# Reshaping a nanobody against a DUF721 domain-containing protein

The starting design is a nanobody modelled against a DUF721 domain-containing protein from Actinomycetota, with its framework and binding loops (CDRs) lying across the target's strands. All structures and binding effects described here come from computation, not from experiment.

Target sequence: MESKYPTKINAEKNDLGINFSKSKKIDSYFSKNKYKWSDEISVGPVLNNTSVIYTESSRVKNLIELEEQKILIDIEKKAGVKLISIDVQILNNQQ

Starting nanobody: QVQLVESGGGMVQPGGSLRLSCAASGFSLINYYSSWVRRAPGKGPEWVSTINGRTGETSYADSVKGRFTISRDNAKNTLYLQMNSLKPEDTALYYCATHPVERPGSLTHWGQGTQVTVSS

The two are predicted to dock like this:
Amino acid sequence: MESKYPTKINAEKNDLGINFSKSKKIDSYFSKNKYKWSDEISVGPVLNNTSVIYTESSRVKNLIELEEQKILIDIEKKAGVKLISIDVQILNNQQ
Amino acid sequence: QVQLVESGGGMVQPGGSLRLSCAASGFSLINYYSSWVRRAPGKGPEWVSTINGRTGETSYADSVKGRFTISRDNAKNTLYLQMNSLKPEDTALYYCATHPVERPGSLTHWGQGTQVTVSS
């Protein structure tokens, strides 16, 4: 359980804000490096070195979370972007 | 209880303007990144814009840059999206979402969405 404020590393990096340049590189990465679920996601902002990814599918969220470390390593290798995590957000579907 | 309620959607002709609001209760927007995300018919979600509640730093998707302006009023605990020069491709259900500044990905909140329809 983390503290009520981030560690020294997290505090310094949590104030890095929104990184639009990294967001564009990650979007390009997923366009070039297709996963089975690549057409089911939208790449959002990078917030404090976390990539936000939107999907409608809990299955896709689970797949991404299971492979998160492999995806982070591949993004750094191929797109030059070092991320600390991926935040997959499920948009609530309309009935 | 934690709640986000979007409003201000409607029907408008191309070139028109709308202002969306997202009223937050149960938590303070100053401690969150707040985003607009939209979902067009037959498409998945698309990120639109994000603002840092504490600093006011903003970011926009290329498709809306120069036409849309995100803002917030921390005293009213409300997020806004001013949409100008609207195009038919802006037709979508617009959602607000919040991400804690300290821990993006935890305690994320979503609204129910407000419909924007741009039709000639």

Numbering runs sequentially along each chain, without an antibody scheme. In the binder's framework, Val37, Pro45, Trp47 and Trp110 surround target Tyr54, while Arg39 forms a salt bridge with target Glu56. CDR1 reaches target Leu47 and Asn48, CDR2 lies against target Ile18, and CDR3 spans target Asn48, Val52, Asp87 and Gln89. This design is the current lead until a candidate improves on it.

## 1. Glu102Ile

Glu102Ile, in CDR3, leaves predicted affinity about the same. The pose shifts, but neither the charged glutamate nor the hydrophobic isoleucine holds a steady target contact. Glutamate stays.

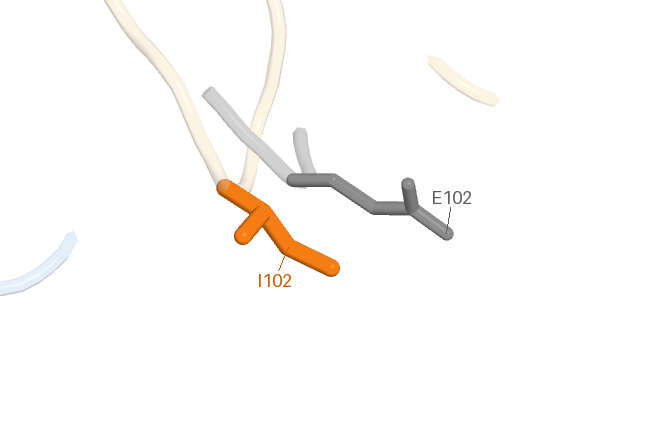
Glu102Ile, with the old binder overlaid on the new pose, shows the old side chain in gray and the new in orange, while target residues, blue in close-ups, are too distant to appear. These views use one predicted model apiece and draw its polar contacts as dashes; the text counts only contacts that most of the models share.

## 2. Thr108Ser

With Thr108Ser in CDR3, the candidate is predicted to bind about as tightly as the current lead and is set aside. Serine lacks threonine's methyl group and keeps the hydrogen bond to target Gln89 without the packing. As the pose shifts, binder Tyr33 meets target Ile9 and binder His99 meets target Tyr54, but binder Pro45 loses its backbone hydrogen bond to target Ser42. These changes may offset each other.

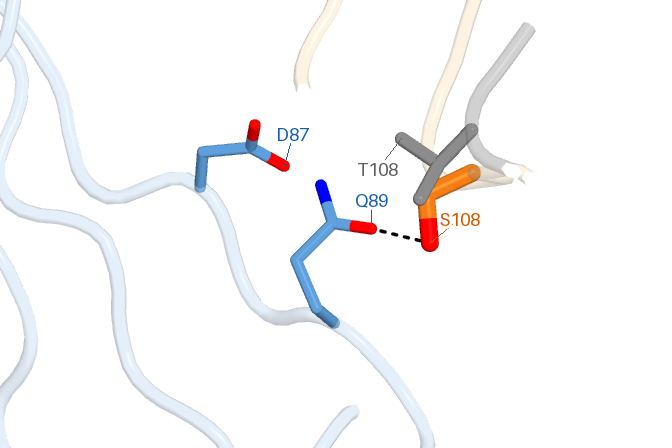
Thr108Ser is shown beside target Asp87 and Gln89.

## 3. Thr108Gln

Thr108Gln is expected to have little effect on affinity. The longer amide loses both contacts with target Gln89, while the shifted pose brings binder His99 against target Tyr54, possibly compensating. The current lead stands.

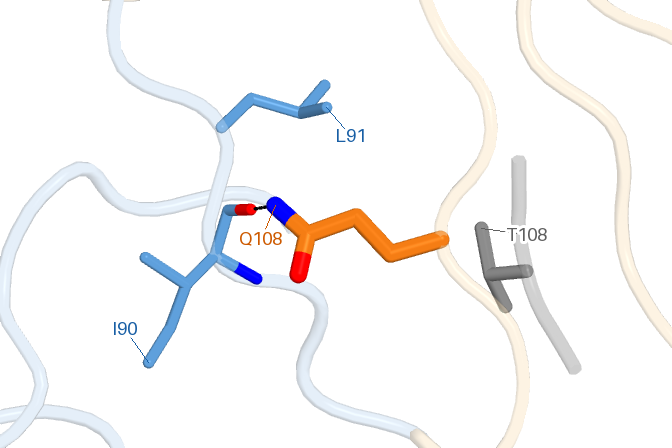
Thr108Gln appears near target Ile90 and Leu91, with the old binder overlaid on the new pose.

## 4. Thr108Leu

Predicted affinity is essentially unchanged by Thr108Leu. Leucine rests against target Gln89, but its side chain cannot hydrogen-bond, suggesting that this bond is dispensable in the starting design. Threonine is retained.

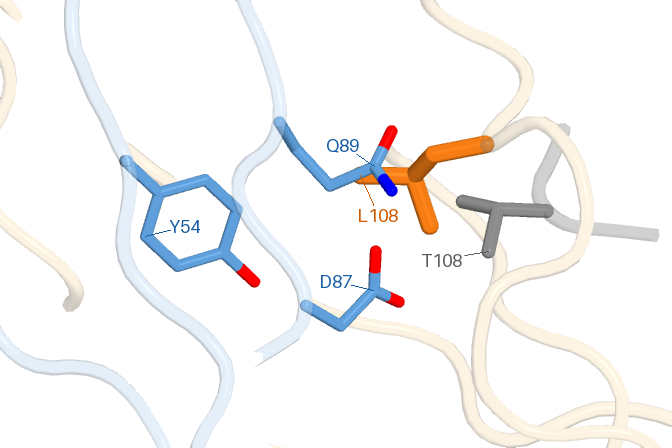
Target Tyr54, Asp87 and Gln89 are drawn around Thr108Leu.

## 5. Glu57Ile

The CDR2 replacement Glu57Ile is expected to reduce affinity and is dropped. Glutamate lies against target Ile18 and hydrogen-bonds to its backbone, a bond that isoleucine's side chain cannot make. That loss may matter, although the candidate has no reliable pose to confirm it.

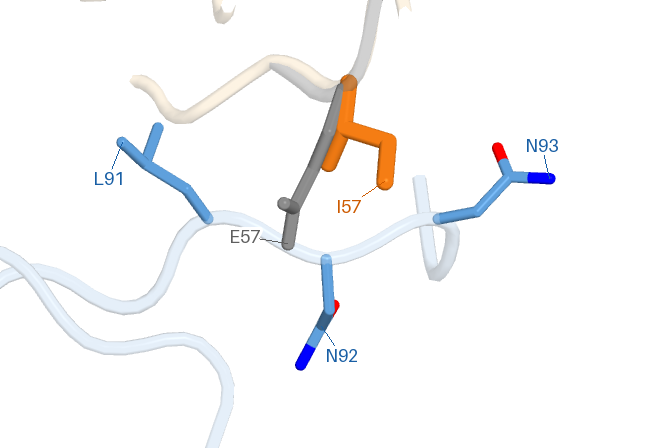
Glu57Ile appears with target Leu91, Asn92 and Asn93, with the old binder overlaid on the new pose.

## 6. Ile51Asn

Ile51Asn, also in CDR2, makes no appreciable difference to predicted binding. Isoleucine has no lasting target contact, and asparagine only grazes target Ile18, so the new polar group seems to add little. Isoleucine remains.

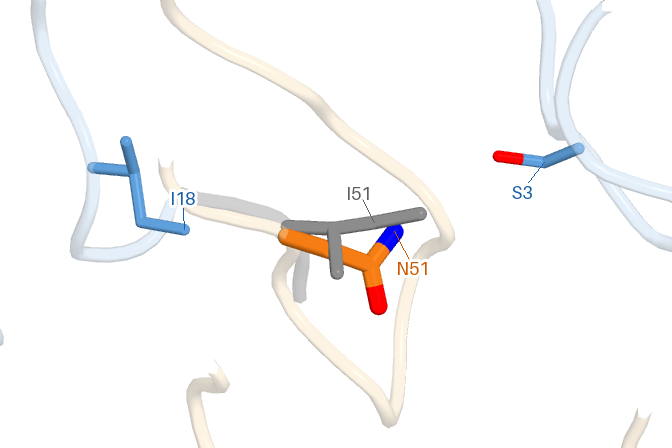
Target Ser3 and Ile18 accompany Ile51Asn, with the old binder overlaid on the new pose.

## 7. Thr50Tyr

The Thr50Tyr candidate is predicted to bind more weakly and is discarded. This CDR2 threonine lightly brushes target Pro45 and Leu47. An aromatic ring may be too bulky for that space, but the candidate cannot be placed with confidence.

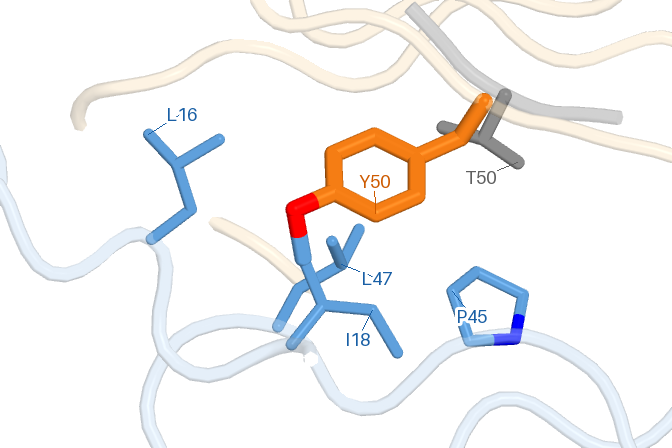
Thr50Tyr is shown among target Leu16, Ile18, Pro45 and Leu47.

## 8. Thr58Ala

Thr58Ala, in CDR2, is expected to enhance affinity, and this candidate becomes the current lead. The residue itself merely trades a faint contact with target Ile18 for one with target Phe20.

The pose shifts, however, bringing binder Tyr32, Ser59 and His99 against target Lys8, Phe20 and Tyr54, respectively. Binder Tyr33 and Pro45 lose their hydrogen bonds to target Asn48 and Ser42, and binder Arg39 loses its packing with target Glu56. The smaller side chain probably helps indirectly, by letting the nanobody settle differently.

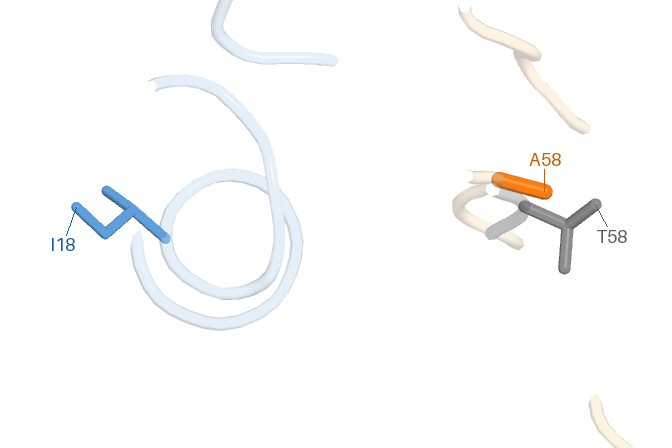
Thr58Ala is drawn beside target Ile18.

## 9. Tyr33Arg

Tyr33Arg, in CDR1, is expected to reduce affinity sharply. In the current lead, tyrosine sits against target Ile9 and Leu47, hydrophobic partners that likely suit a ring better than a flexible, charged side chain. No dependable pose emerges with arginine, and tyrosine stays.

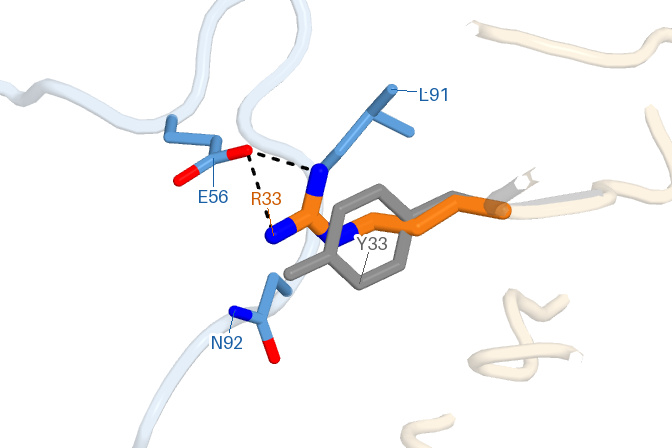
Tyr33Arg appears with target Glu56, Leu91 and Asn92, with the old binder overlaid on the new pose.

## 10. His99Gln

With His99Gln in CDR3, the nanobody is predicted to bind much more tightly, and the replacement joins Thr58Ala in the current lead. Histidine contacts target Leu47, Val52 and Tyr54, hydrogen-bonding to the last. Glutamine exchanges all of this for a hydrogen bond to target Asp87.

In the shifted pose, binder Tyr33 regains its packing and hydrogen bond with target Asn48, while binder Tyr32 leaves target Lys8. An amide is a good donor to a carboxylate, so the gain plausibly reflects both the new bond and the restored CDR1 contacts.

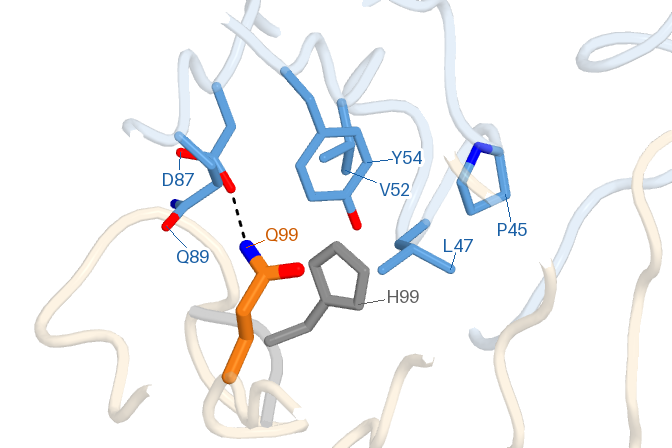
His99Gln is shown with target Pro45, Leu47, Val52, Tyr54, Asp87 and Gln89.

## 11. Gln99Arg

The Gln99Arg candidate is predicted to bind far more weakly and is rejected. Arginine replaces the hydrogen bond to target Asp87 with a salt bridge and leans on target Leu47. These contacts look favorable and do not explain the loss. Fitting a large, charged group here and stripping away its water may cost more than the bridge repays.

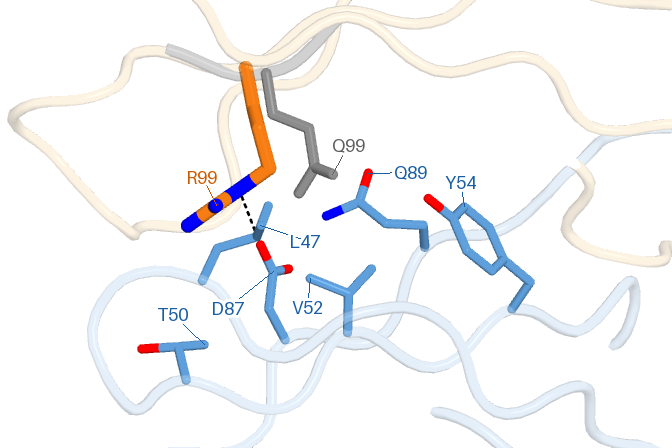
Target Leu47, Val52, Tyr54, Asp87 and Gln89 are drawn around Gln99Arg.

## 12. Glu102Leu

Glu102Leu is expected to reduce affinity, so glutamate is kept. A marginal contact with target Asn48 gives way to one with target Leu16, and binder Glu57 gains packing with target Ile18. The contacts offer no clear reason for the decline.

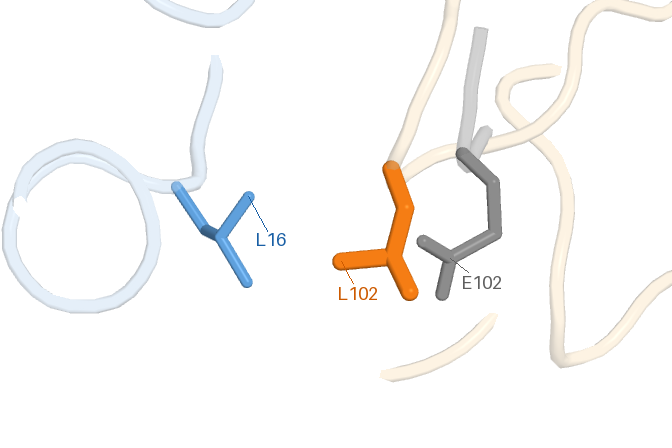
Glu102Leu is shown near target Leu16.

## 13. Gly105Arg

Predicted binding holds steady with Gly105Arg in CDR3. Glycine only skims target Asp87, and arginine finds no stable partner, so a nearby opposite charge does not guarantee a salt bridge. The current lead is unchanged.

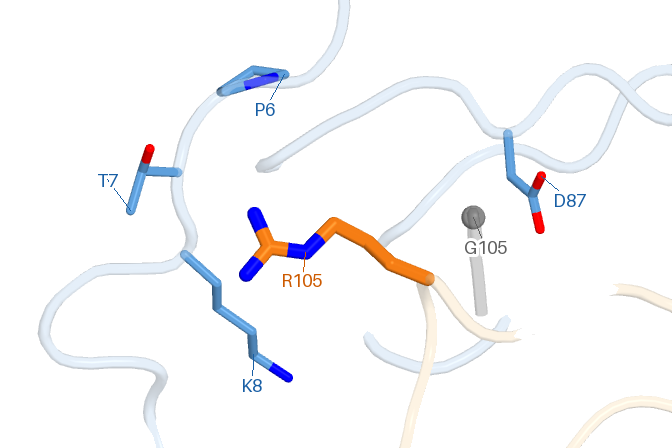
Gly105Arg appears with target Pro6, Thr7, Lys8 and Asp87.

## 14. Gln99Asp

Gln99Asp is expected to reduce affinity greatly and is not carried forward. Aspartate contacts target Leu47 and hydrogen-bonds to target Gln89, but puts a negative charge beside target Asp87, glutamine's former partner. Repulsion is a likely cause, though contacts also rearrange at binder Pro45, Trp47 and Thr50. Together with the arginine result, this suggests that the site prefers a neutral amide to either charge.

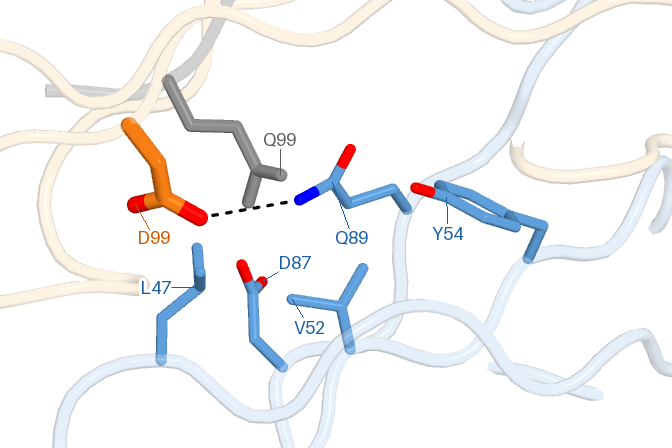
Gln99Asp is drawn among target Leu47, Val52, Tyr54, Asp87 and Gln89.

## 15. Thr108Ser

Made on the current lead, Thr108Ser gives a candidate predicted to bind much more weakly, so threonine stays. Serine again keeps the hydrogen bond to target Gln89 and loses the packing, but this time no contacts are gained elsewhere. The methyl group may matter more with Thr58Ala + His99Gln in place: a replacement tolerated in one design need not be tolerated in its descendants.

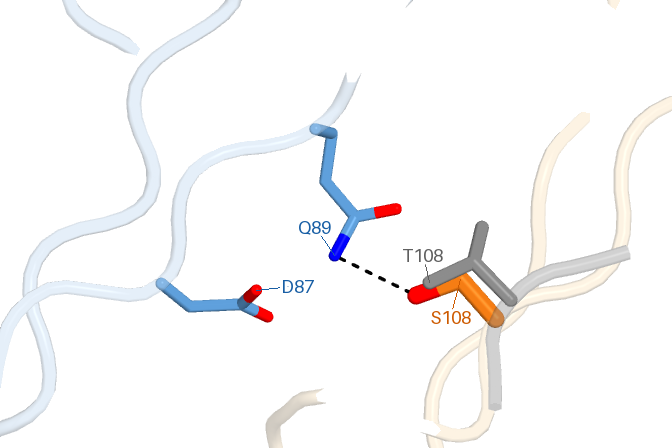
Target Asp87 and Gln89 are shown beside Thr108Ser.

## 16. Asn52Arg

In CDR2, Asn52Arg is expected to reduce affinity substantially and is dropped. Both side chains make only glancing contact with target Gly17 and Ile18, and arginine also brushes target Leu16. So small a change in contacts leaves the large loss unexplained.

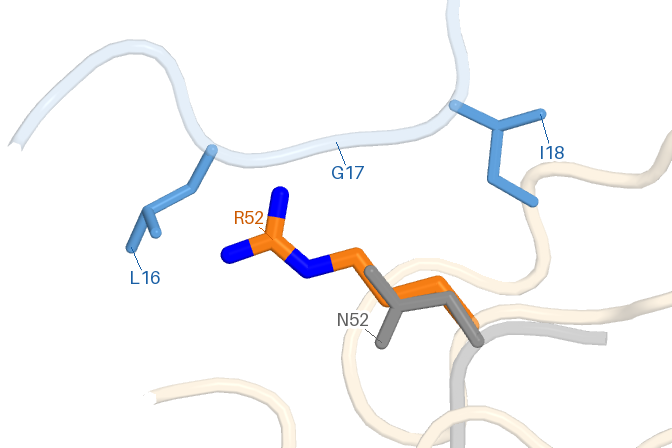
Asn52Arg appears beside target Leu16, Gly17 and Ile18.

## 17. Ser59Leu

Ser59Leu, in CDR2, leaves expected affinity roughly level and is not adopted. Leucine keeps serine's contacts with target Ile18 and Phe20 and adds target Pro45. Meanwhile, binder Tyr33 gains a hydrogen bond to the backbone of target Leu16 but loses packing with target Asn48, perhaps cancelling any benefit.

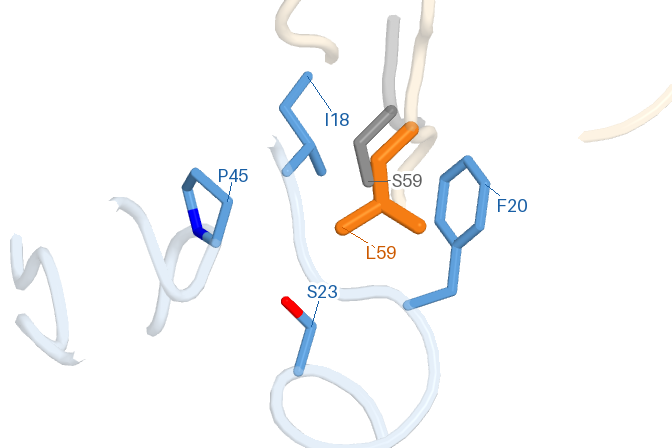
Ser59Leu is shown with target Ile18, Phe20, Ser23 and Pro45.

## What this target wants from a binder

The best design overall is Thr58Ala + His99Gln, which has a confidently modelled interface and is predicted to bind far more tightly than the starting nanobody.

Final sequence: QVQLVESGGGMVQPGGSLRLSCAASGFSLINYYSSWVRRAPGKGPEWVSTINGRTGEASYADSVKGRFTISRDNAKNTLYLQMNSLKPEDTALYYCATQPVERPGSLTHWGQGTQVTVSS

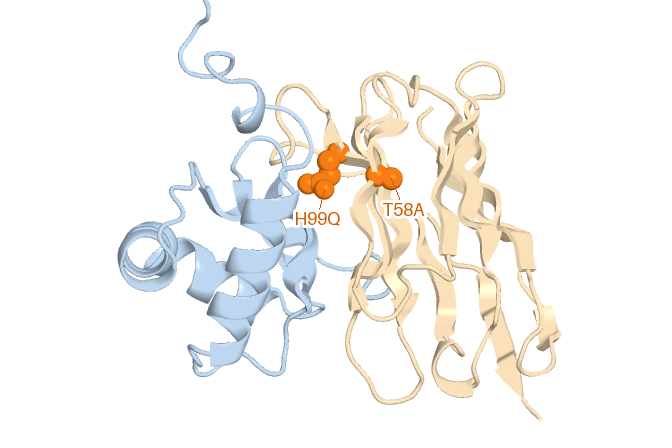
The final complex shows the target in pale blue and the binder in pale orange, with the Thr58Ala + His99Gln side chains as orange spheres.

The predictions favor a hydrophobic, aromatic framework face, with binder Val37, Pro45, Trp47, Tyr95 and Trp110 covering target Tyr54 and Leu91, and binder Arg39 pairing with target Glu56. No candidate alters these positions, so their importance is inferred from contacts alone.

In the binder's loops, the predictions favor an aromatic Tyr33 against target Leu47 and Asn48, a neutral Gln99 donating a hydrogen bond to target Asp87, and Thr108 both bonding to and resting on target Gln89. Alanine is preferred to threonine at binder position 58, while position 59 accepts serine or leucine against target Ile18 and Phe20.

Binder replacements to avoid, by the same predictions, are arginine or aspartate at 99, arginine at 33 or 52, tyrosine at 50, isoleucine at 57 and, once Thr58Ala + His99Gln is present, leucine at 102 or serine at 108.